The starting design was a 94-residue minibinder of strands and helices that had no reliably predicted position on its target, the protein with UniProt accession B1L550. All structures and binding changes described here came from computation, and none was observed in an experiment.

Target sequence: MRLPEELLERARDIHSEAPSHRIKLDRVGSFGLKVPVEFKGFLLLAEADVWVSLPEGRRGVDLSRQVEAIYELSNPPKDPFSLCREAAISLLEKLNYADSSGVSIRFDAPLQDGESLKYYGVEISSIASDEIINKIRVEILGMTACPCTAELIRAYKSSEIAATHTQRSLGILEVSTKAEHPDPDKLASIIERAMSSPLRTYTKRPDEGGLVIRSLSNARLAEDVVREMIHLFLEEFGHLPEDTHILAAVRSMESVHMHDIYAERSFSLDEIRKEISSH

Starting binder: GEIRVTVEIEKDGKRIKFEYTFTSPEELEKALKEIERIIRRKGADRVRITVEASSEEEAERLADELRELAERLGYDEIEVTREGNRFTVEAERE

Co-folded model of the target and the binder:
Amino acid sequence: MRLPEELLERARDIHSEAPSHRIKLDRVGSFGLKVPVEFKGFLLLAEADVWVSLPEGRRGVDLSRQVEAIYELSNPPKDPFSLCREAAISLLEKLNYADSSGVSIRFDAPLQDGESLKYYGVEISSIASDEIINKIRVEILGMTACPCTAELIRAYKSSEIAATHTQRSLGILEVSTKAEHPDPDKLASIIERAMSSPLRTYTKRPDEGGLVIRSLSNARLAEDVVREMIHLFLEEFGHLPEDTHILAAVRSMESVHMHDIYAERSFSLDEIRKEISSH
Amino acid sequence: GEIRVTVEIEKDGKRIKFEYTFTSPEELEKALKEIERIIRRKGADRVRITVEASSEEEAERLADELRELAERLGYDEIEVTREGNRFTVEAERE
């Protein structure tokens, strides 16, 4: 049923009124939208949140215009990074009373794994005001091997046994920058290379043996995984603006413990360069 | 090398600024396409694009490309200023 359009002339525009309590709001939005995106030839169904700021003098946000802004740009499906940035700008256009807007998009990214596929988690956002700040978070699982247990076993039977416990570890890189979003595959690669070994979708026994040997030969503390992630990040992305902020972290699901181990470092590019150059 | 691009767009007195930093031709081409889409959709009254290129030769080529882009977008007053590896394209329409 469609109501007569003549009613628009008689009805109050509730959104444009002043509120009883003149308090600005930082984020008013539509969250959990499903949007199609195209990523590396894959058509994916991503989850998106959209929002704007609301000044103290305006009662409400035109929420249908928020949804319109991102869906107009998502048809036909396109690159999620361009969609994210363009939608954030479009929200400021469509909702001109706002001082800022934001868009976040979440999806699982496919990654080639031999003749098969694996995946990693991606969340991107763009916050637009008189400038745009772009953020990306990448999460991927890898294998870690404990060097402490490896050393103890070596000392016990130095010529006969090479062993340690291995486990899955979740690696995390989060980047906030005024430049465009970093390539998520490069971030995922940095995380995997910092681990003792990548995970595979499946292996045959000769390949599985090689994977285990690789992990034993590259045993690393969780702390050193984070340090290696930072080192590799600086090699690949040291060109980003100096005020770019990074979080590098690992959560290791230790196979011999009832609990996880966690290590993390946050820094700006300027901060970490000064720290490294002082040593 | 490294190329830095800053874009400022103004429509009805409201401005927005965004940046790109990249090292490859593929990134540059993608960024220019995104910039064109944003400007065309917004219908900006004034655009300022500042580029810090990796060489004077690259700066000259990029300045030519951006001038052509502004012409395709329908801007009738286009000014290019250049200082070595750095240039600014300012475009306005009536």

## Design 1: K17R and E27Y

With K17R in the binder's second strand and E27Y in its first helix, predicted binding was weaker. Neither this design nor the start could be placed with confidence, so contacts offered no explanation. The start remained the current lead.

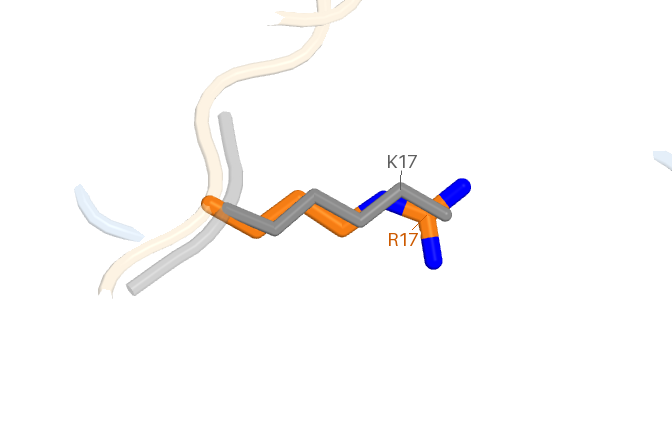
K17R, with the old binder laid onto the new pose, the old side chain gray and the new one orange; target residues, blue in close-ups, are too distant to appear. Dashes in these pictures mark polar contacts in a single prediction; a bond that most other predictions lack is treated as absent in the text.

## Design 2: K17R and K42L

Pairing K17R with K42L, in the first helix, increased predicted affinity. A defined pose emerged, with binder R17 making backbone-to-backbone hydrogen bonds to target D130 and I132, and binder L42 resting against target I89 and E93.

Backbone bonds do not require arginine, and K17R had produced no pose in design 1. Leucine meeting the target's nonpolar I89 was therefore the likelier cause, though it was not tested alone. This became the current lead.

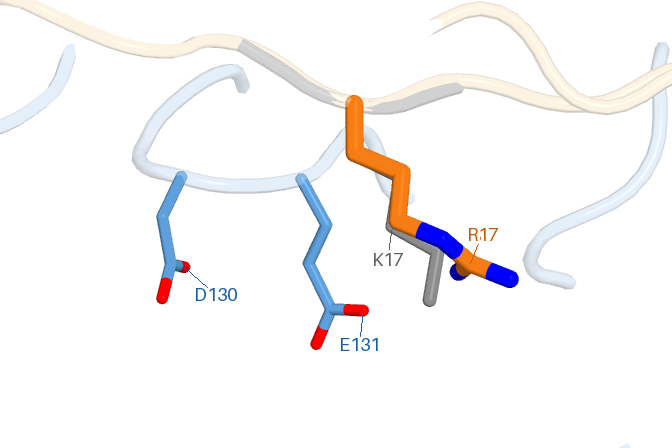
K17R beside target D130 and E131.

## Design 3: A31I and L42K

The first-helix edits A31I and L42K came out far behind in the prediction. Binder A31 had made no lasting contact, whereas L42 had touched target I89 and E93. The pose became uncertain again, plausibly because a charged lysine suited that partly nonpolar patch poorly. Neither edit was kept.

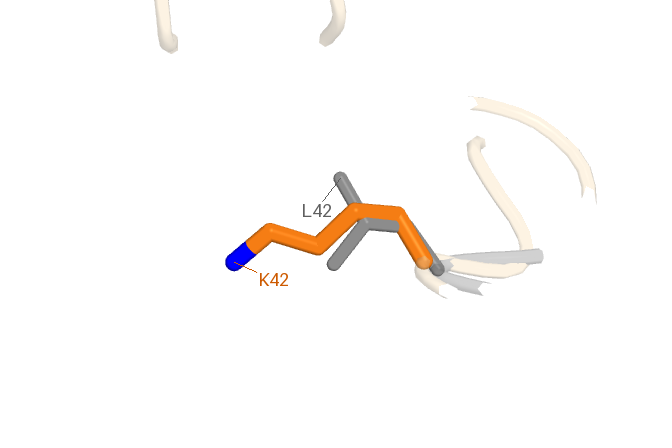
L42K, with the old binder laid onto the new pose and no target residue near enough to draw.

## Design 4: E19L, T21R and L42T

The combination of E19L and T21R in the second strand with L42T was computed to be favorable. Binder E19 had touched only target K178, while leucine also reached A179 and made a backbone-to-backbone hydrogen bond with E180. Binder T21 had leaned on target H239, while R21 hydrogen-bonded to that residue's backbone, touched target P241 and bonded through its own backbone to target E180.

Binder T42 kept target E93 but lost I89. The fuller attachment of the strand may have outweighed that loss, and all three edits entered the current lead.

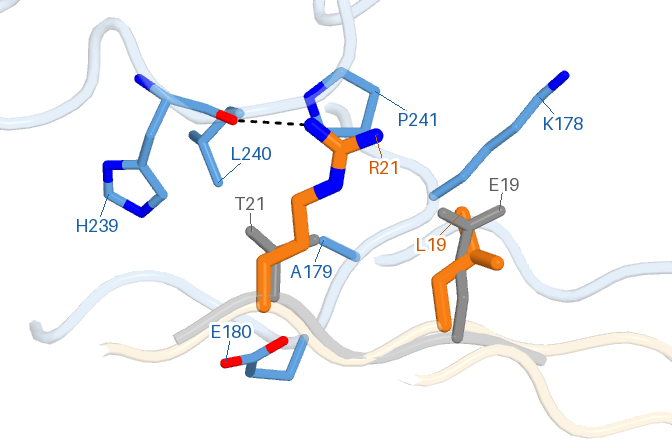
T21R and E19L among target K178, A179, E180, H239 and P241.

## Design 5: I38V, R41M and T42L

Editing the first helix with I38V, R41M and T42L gave a far poorer predicted binder, which was set aside. Binder I38 had lain against target E86 and I89, and binder R41 had formed a salt bridge with target E72 while touching L73. No dependable pose remained. Since L42 had been tolerated earlier, the shorter valine or the uncharged methionine seemed more likely responsible.

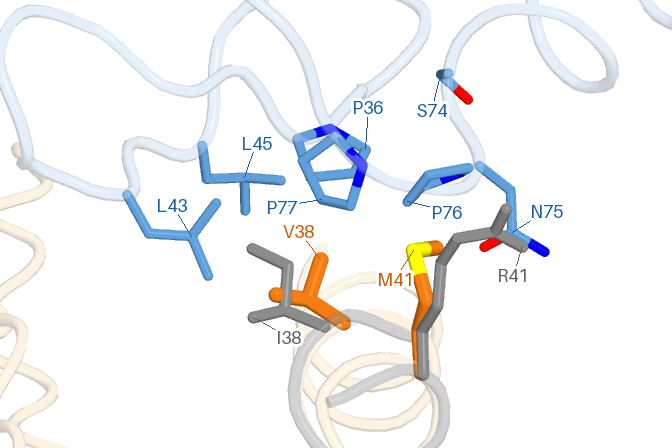
R41M and I38V, with the old binder laid onto the new pose, near target P36, L43, L45 and S74 to P77.

## Design 6: L19F, R41M and T42K

Predicted affinity decreased sharply with L19F, R41M and T42K, and the current lead stood. The binder lost its defined placement, in which these positions had met target K178 to E180, E72 and L73, and E93, respectively. Both M41 and K42 had appeared in earlier designs without a clear pose, so the bulkier F19 could not be judged separately.

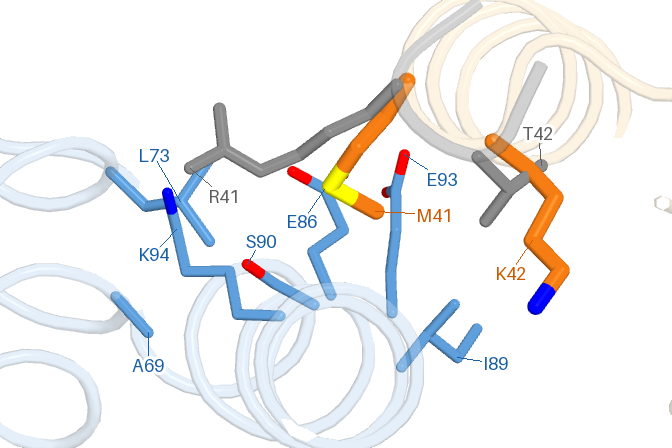
R41M and T42K with target L73, E86, I89 and E93.

## Design 7: R37Q

On its own, R37Q in the first helix was computed to be unfavorable. Glutamine still touched target E86 but could not retain arginine's salt bridge to it. That attraction apparently mattered more than relief from the like charge of target K78.

Elsewhere, binder R21 lost its bond to target H239, and binder E34 traded contact with target S82 for R85. The current lead kept R37.

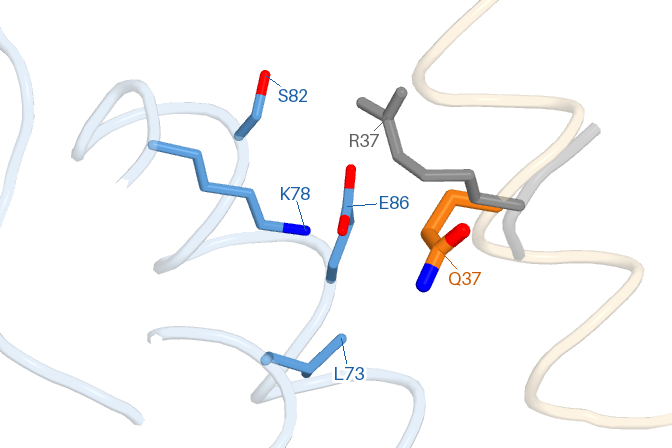
R37Q with target L73, K78, S82 and E86.

## Design 8: R21V and K30Q

After R21V and the first-helix edit K30Q, predicted binding was slightly stronger. Valine gave up arginine's hydrogen bond to target H239 and contact with P241, but settled against target A179 and H239 and preserved the backbone bond to E180. Valine suits strands, which may have helped offset the losses. Binder position 30 had no persistent contact in either form. Both edits were carried forward.

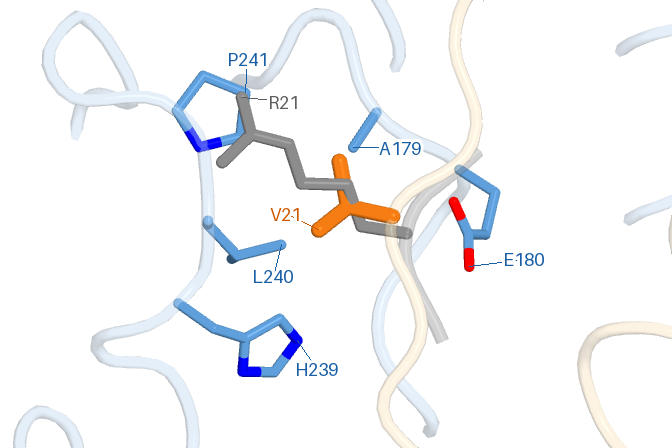
R21V with target A179, E180, H239 and P241.

## Design 9: V21R, Q30K and T42F

The design carrying V21R, Q30K and T42F came out ahead in the prediction and became the current lead. Binder R21 recovered its earlier contacts, F42 reached target I89 as well as E93, and binder K11 gained a salt bridge to target E93.

The two reversions left T42F as the only difference from design 4, so the advance over that design belonged to phenylalanine. Its large ring probably covered nonpolar surface that threonine could not reach.

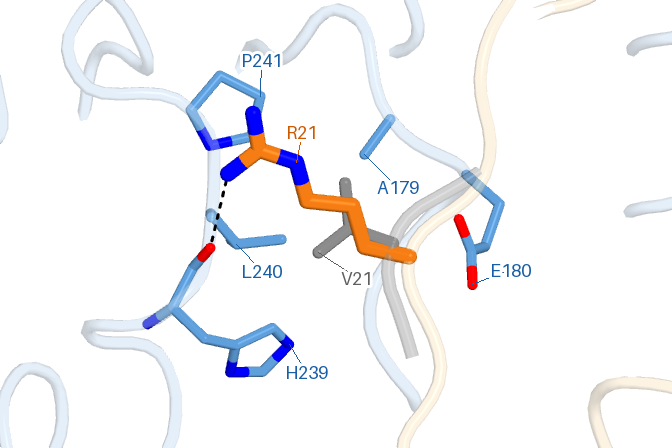
V21R with target A179, E180, H239 and P241.

## Design 10: L19M

L19M left predicted affinity essentially unchanged. Methionine lay against target K178 and A179 just as leucine did, suggesting that either nonpolar chain could serve. It also showed a backbone hydrogen bond to target E180 that L19 no longer made, but this brought no evident benefit. Leucine stayed.

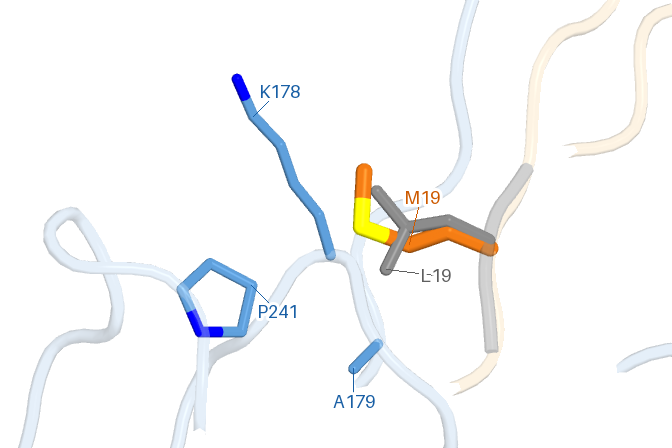
L19M beside target K178, A179 and P241.

## Design 11: A31I

A31I alone made a better predicted binder and was kept. Alanine had no stable target contact and isoleucine only grazed target E180, so the contacts explained little. The larger side chain may have improved packing within the binder. This result also pointed to L42K as the likely liability in design 3.

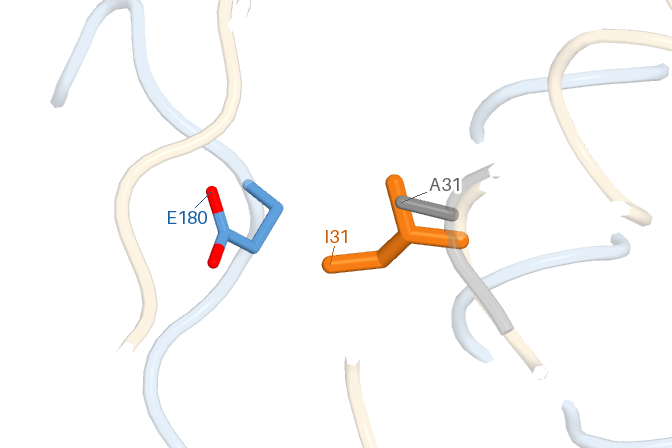
A31I near target E180.

## Design 12: E27K, R41L and L66F

With E27K and R41L in the first helix and L66F in the second, predicted binding was much weaker. The pose became uncertain, and the edits were dropped. Of the three original residues, only binder R41 had consistently engaged the target, at E72 and L73. Losing its salt bridge was again a plausible cause, although the other edits could have contributed.

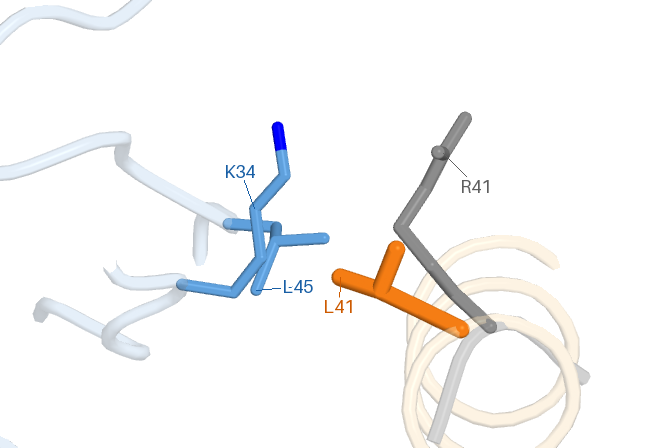
R41L, with the old binder laid onto the new pose, near target K34 and L45.

## Design 13: R21V and V47I

R21V with V47I, in the third strand, came out about level in the prediction. Binder V21 again exchanged arginine's hydrogen bond to target H239 for packing against A179 and H239, while binder position 47 made no regular contact. Binder R4 and T23 picked up contacts with target H239, perhaps compensating. The current lead was unchanged.

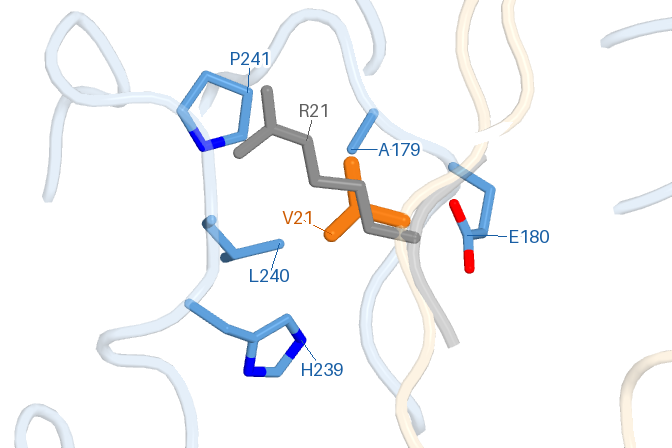
R21V among target A179, E180, H239 and P241.

## Design 14: F18I and R37K

Together, F18I in the second strand and R37K were computed to be strongly unfavorable. Binder F18 had spanned target I89 and I132, but isoleucine reached only I132. Lysine remained near the positive target K78 without keeping the salt bridge to E86.

Binder I16, R17 and E34 also lost contacts with target L92, I132 and S82, respectively, while R17 gained a salt bridge to target E131 and approached the like-charged K178. Two seemingly conservative edits thus appeared to loosen both strand and helix, and neither was retained.

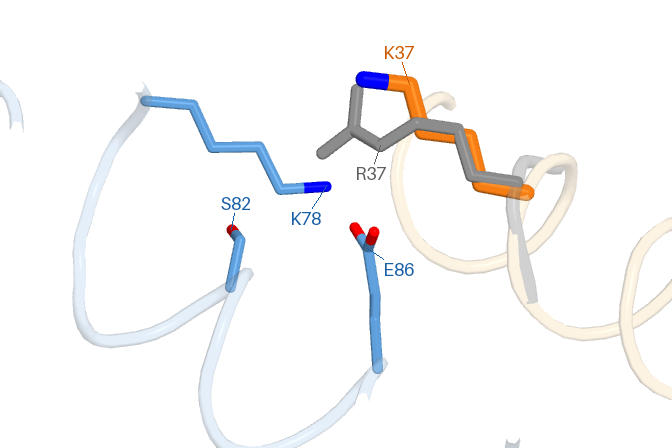
R37K with target K78, S82 and E86.

## Design 15: F22I and E60R

Predicted affinity increased slightly with F22I in the second strand and E60R in the second helix, and both were kept. Binder position 22 only brushed target E180 before and after, and position 60 had no sustained contact. Neighboring binder T23 gained contact with target H239, a possible indirect benefit that could not be assigned to either edit.

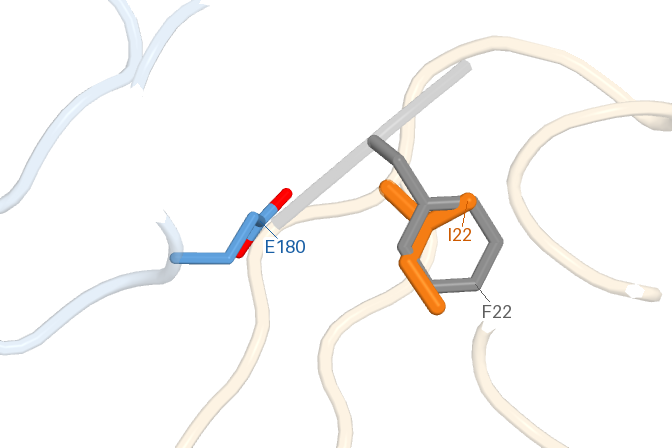
F22I near target E180.

## The final design

Design 15 was the best overall, a far better predicted binder than the start, with a confidently modelled interface. It carried K17R, E19L, T21R, F22I, A31I, K42F and E60R.

Final binder: GEIRVTVEIEKDGKRIRFLYRITSPEELEKILKEIERIIRRFGADRVRITVEASSEEEARRLADELRELAERLGYDEIEVTREGNRFTVEAERE

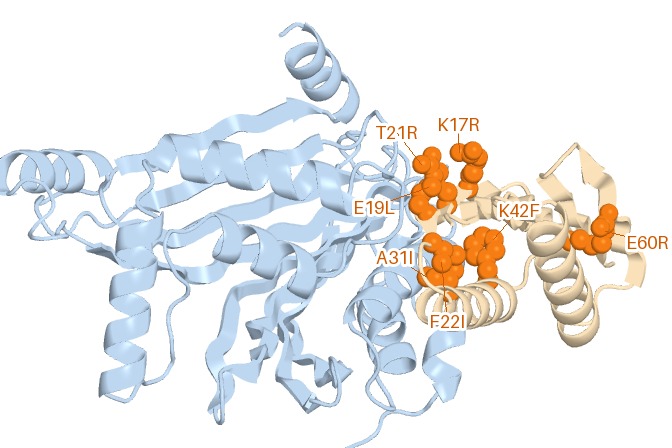
The final complex, with the target pale blue, the binder pale orange and side chains that differ from the start as orange spheres.

## What this target wants from a binder

The predictions favored a strand and a helix working together. Along the binder's strand, the backbone at positions 17 and 21 bonded to target D130, I132 and E180. Binder F18 spanned the target's I89 and I132 with its aromatic ring, position 19 accepted nonpolar leucine or methionine, and position 21 did similarly with arginine or valine.

On the binder's helix, the predictions favored phenylalanine at 42 against target I89, alongside nonpolar I38, and isoleucine over alanine at 31. Arginines at binder positions 37 and 41 paired with the target's acidic E86 and E72.

The clearest edit to avoid for predicted binding was R37Q, which was tested alone. Lysine at binder position 42, any tested replacement of R41, and F18I with R37K accompanied the largest predicted losses, though always in designs with several edits.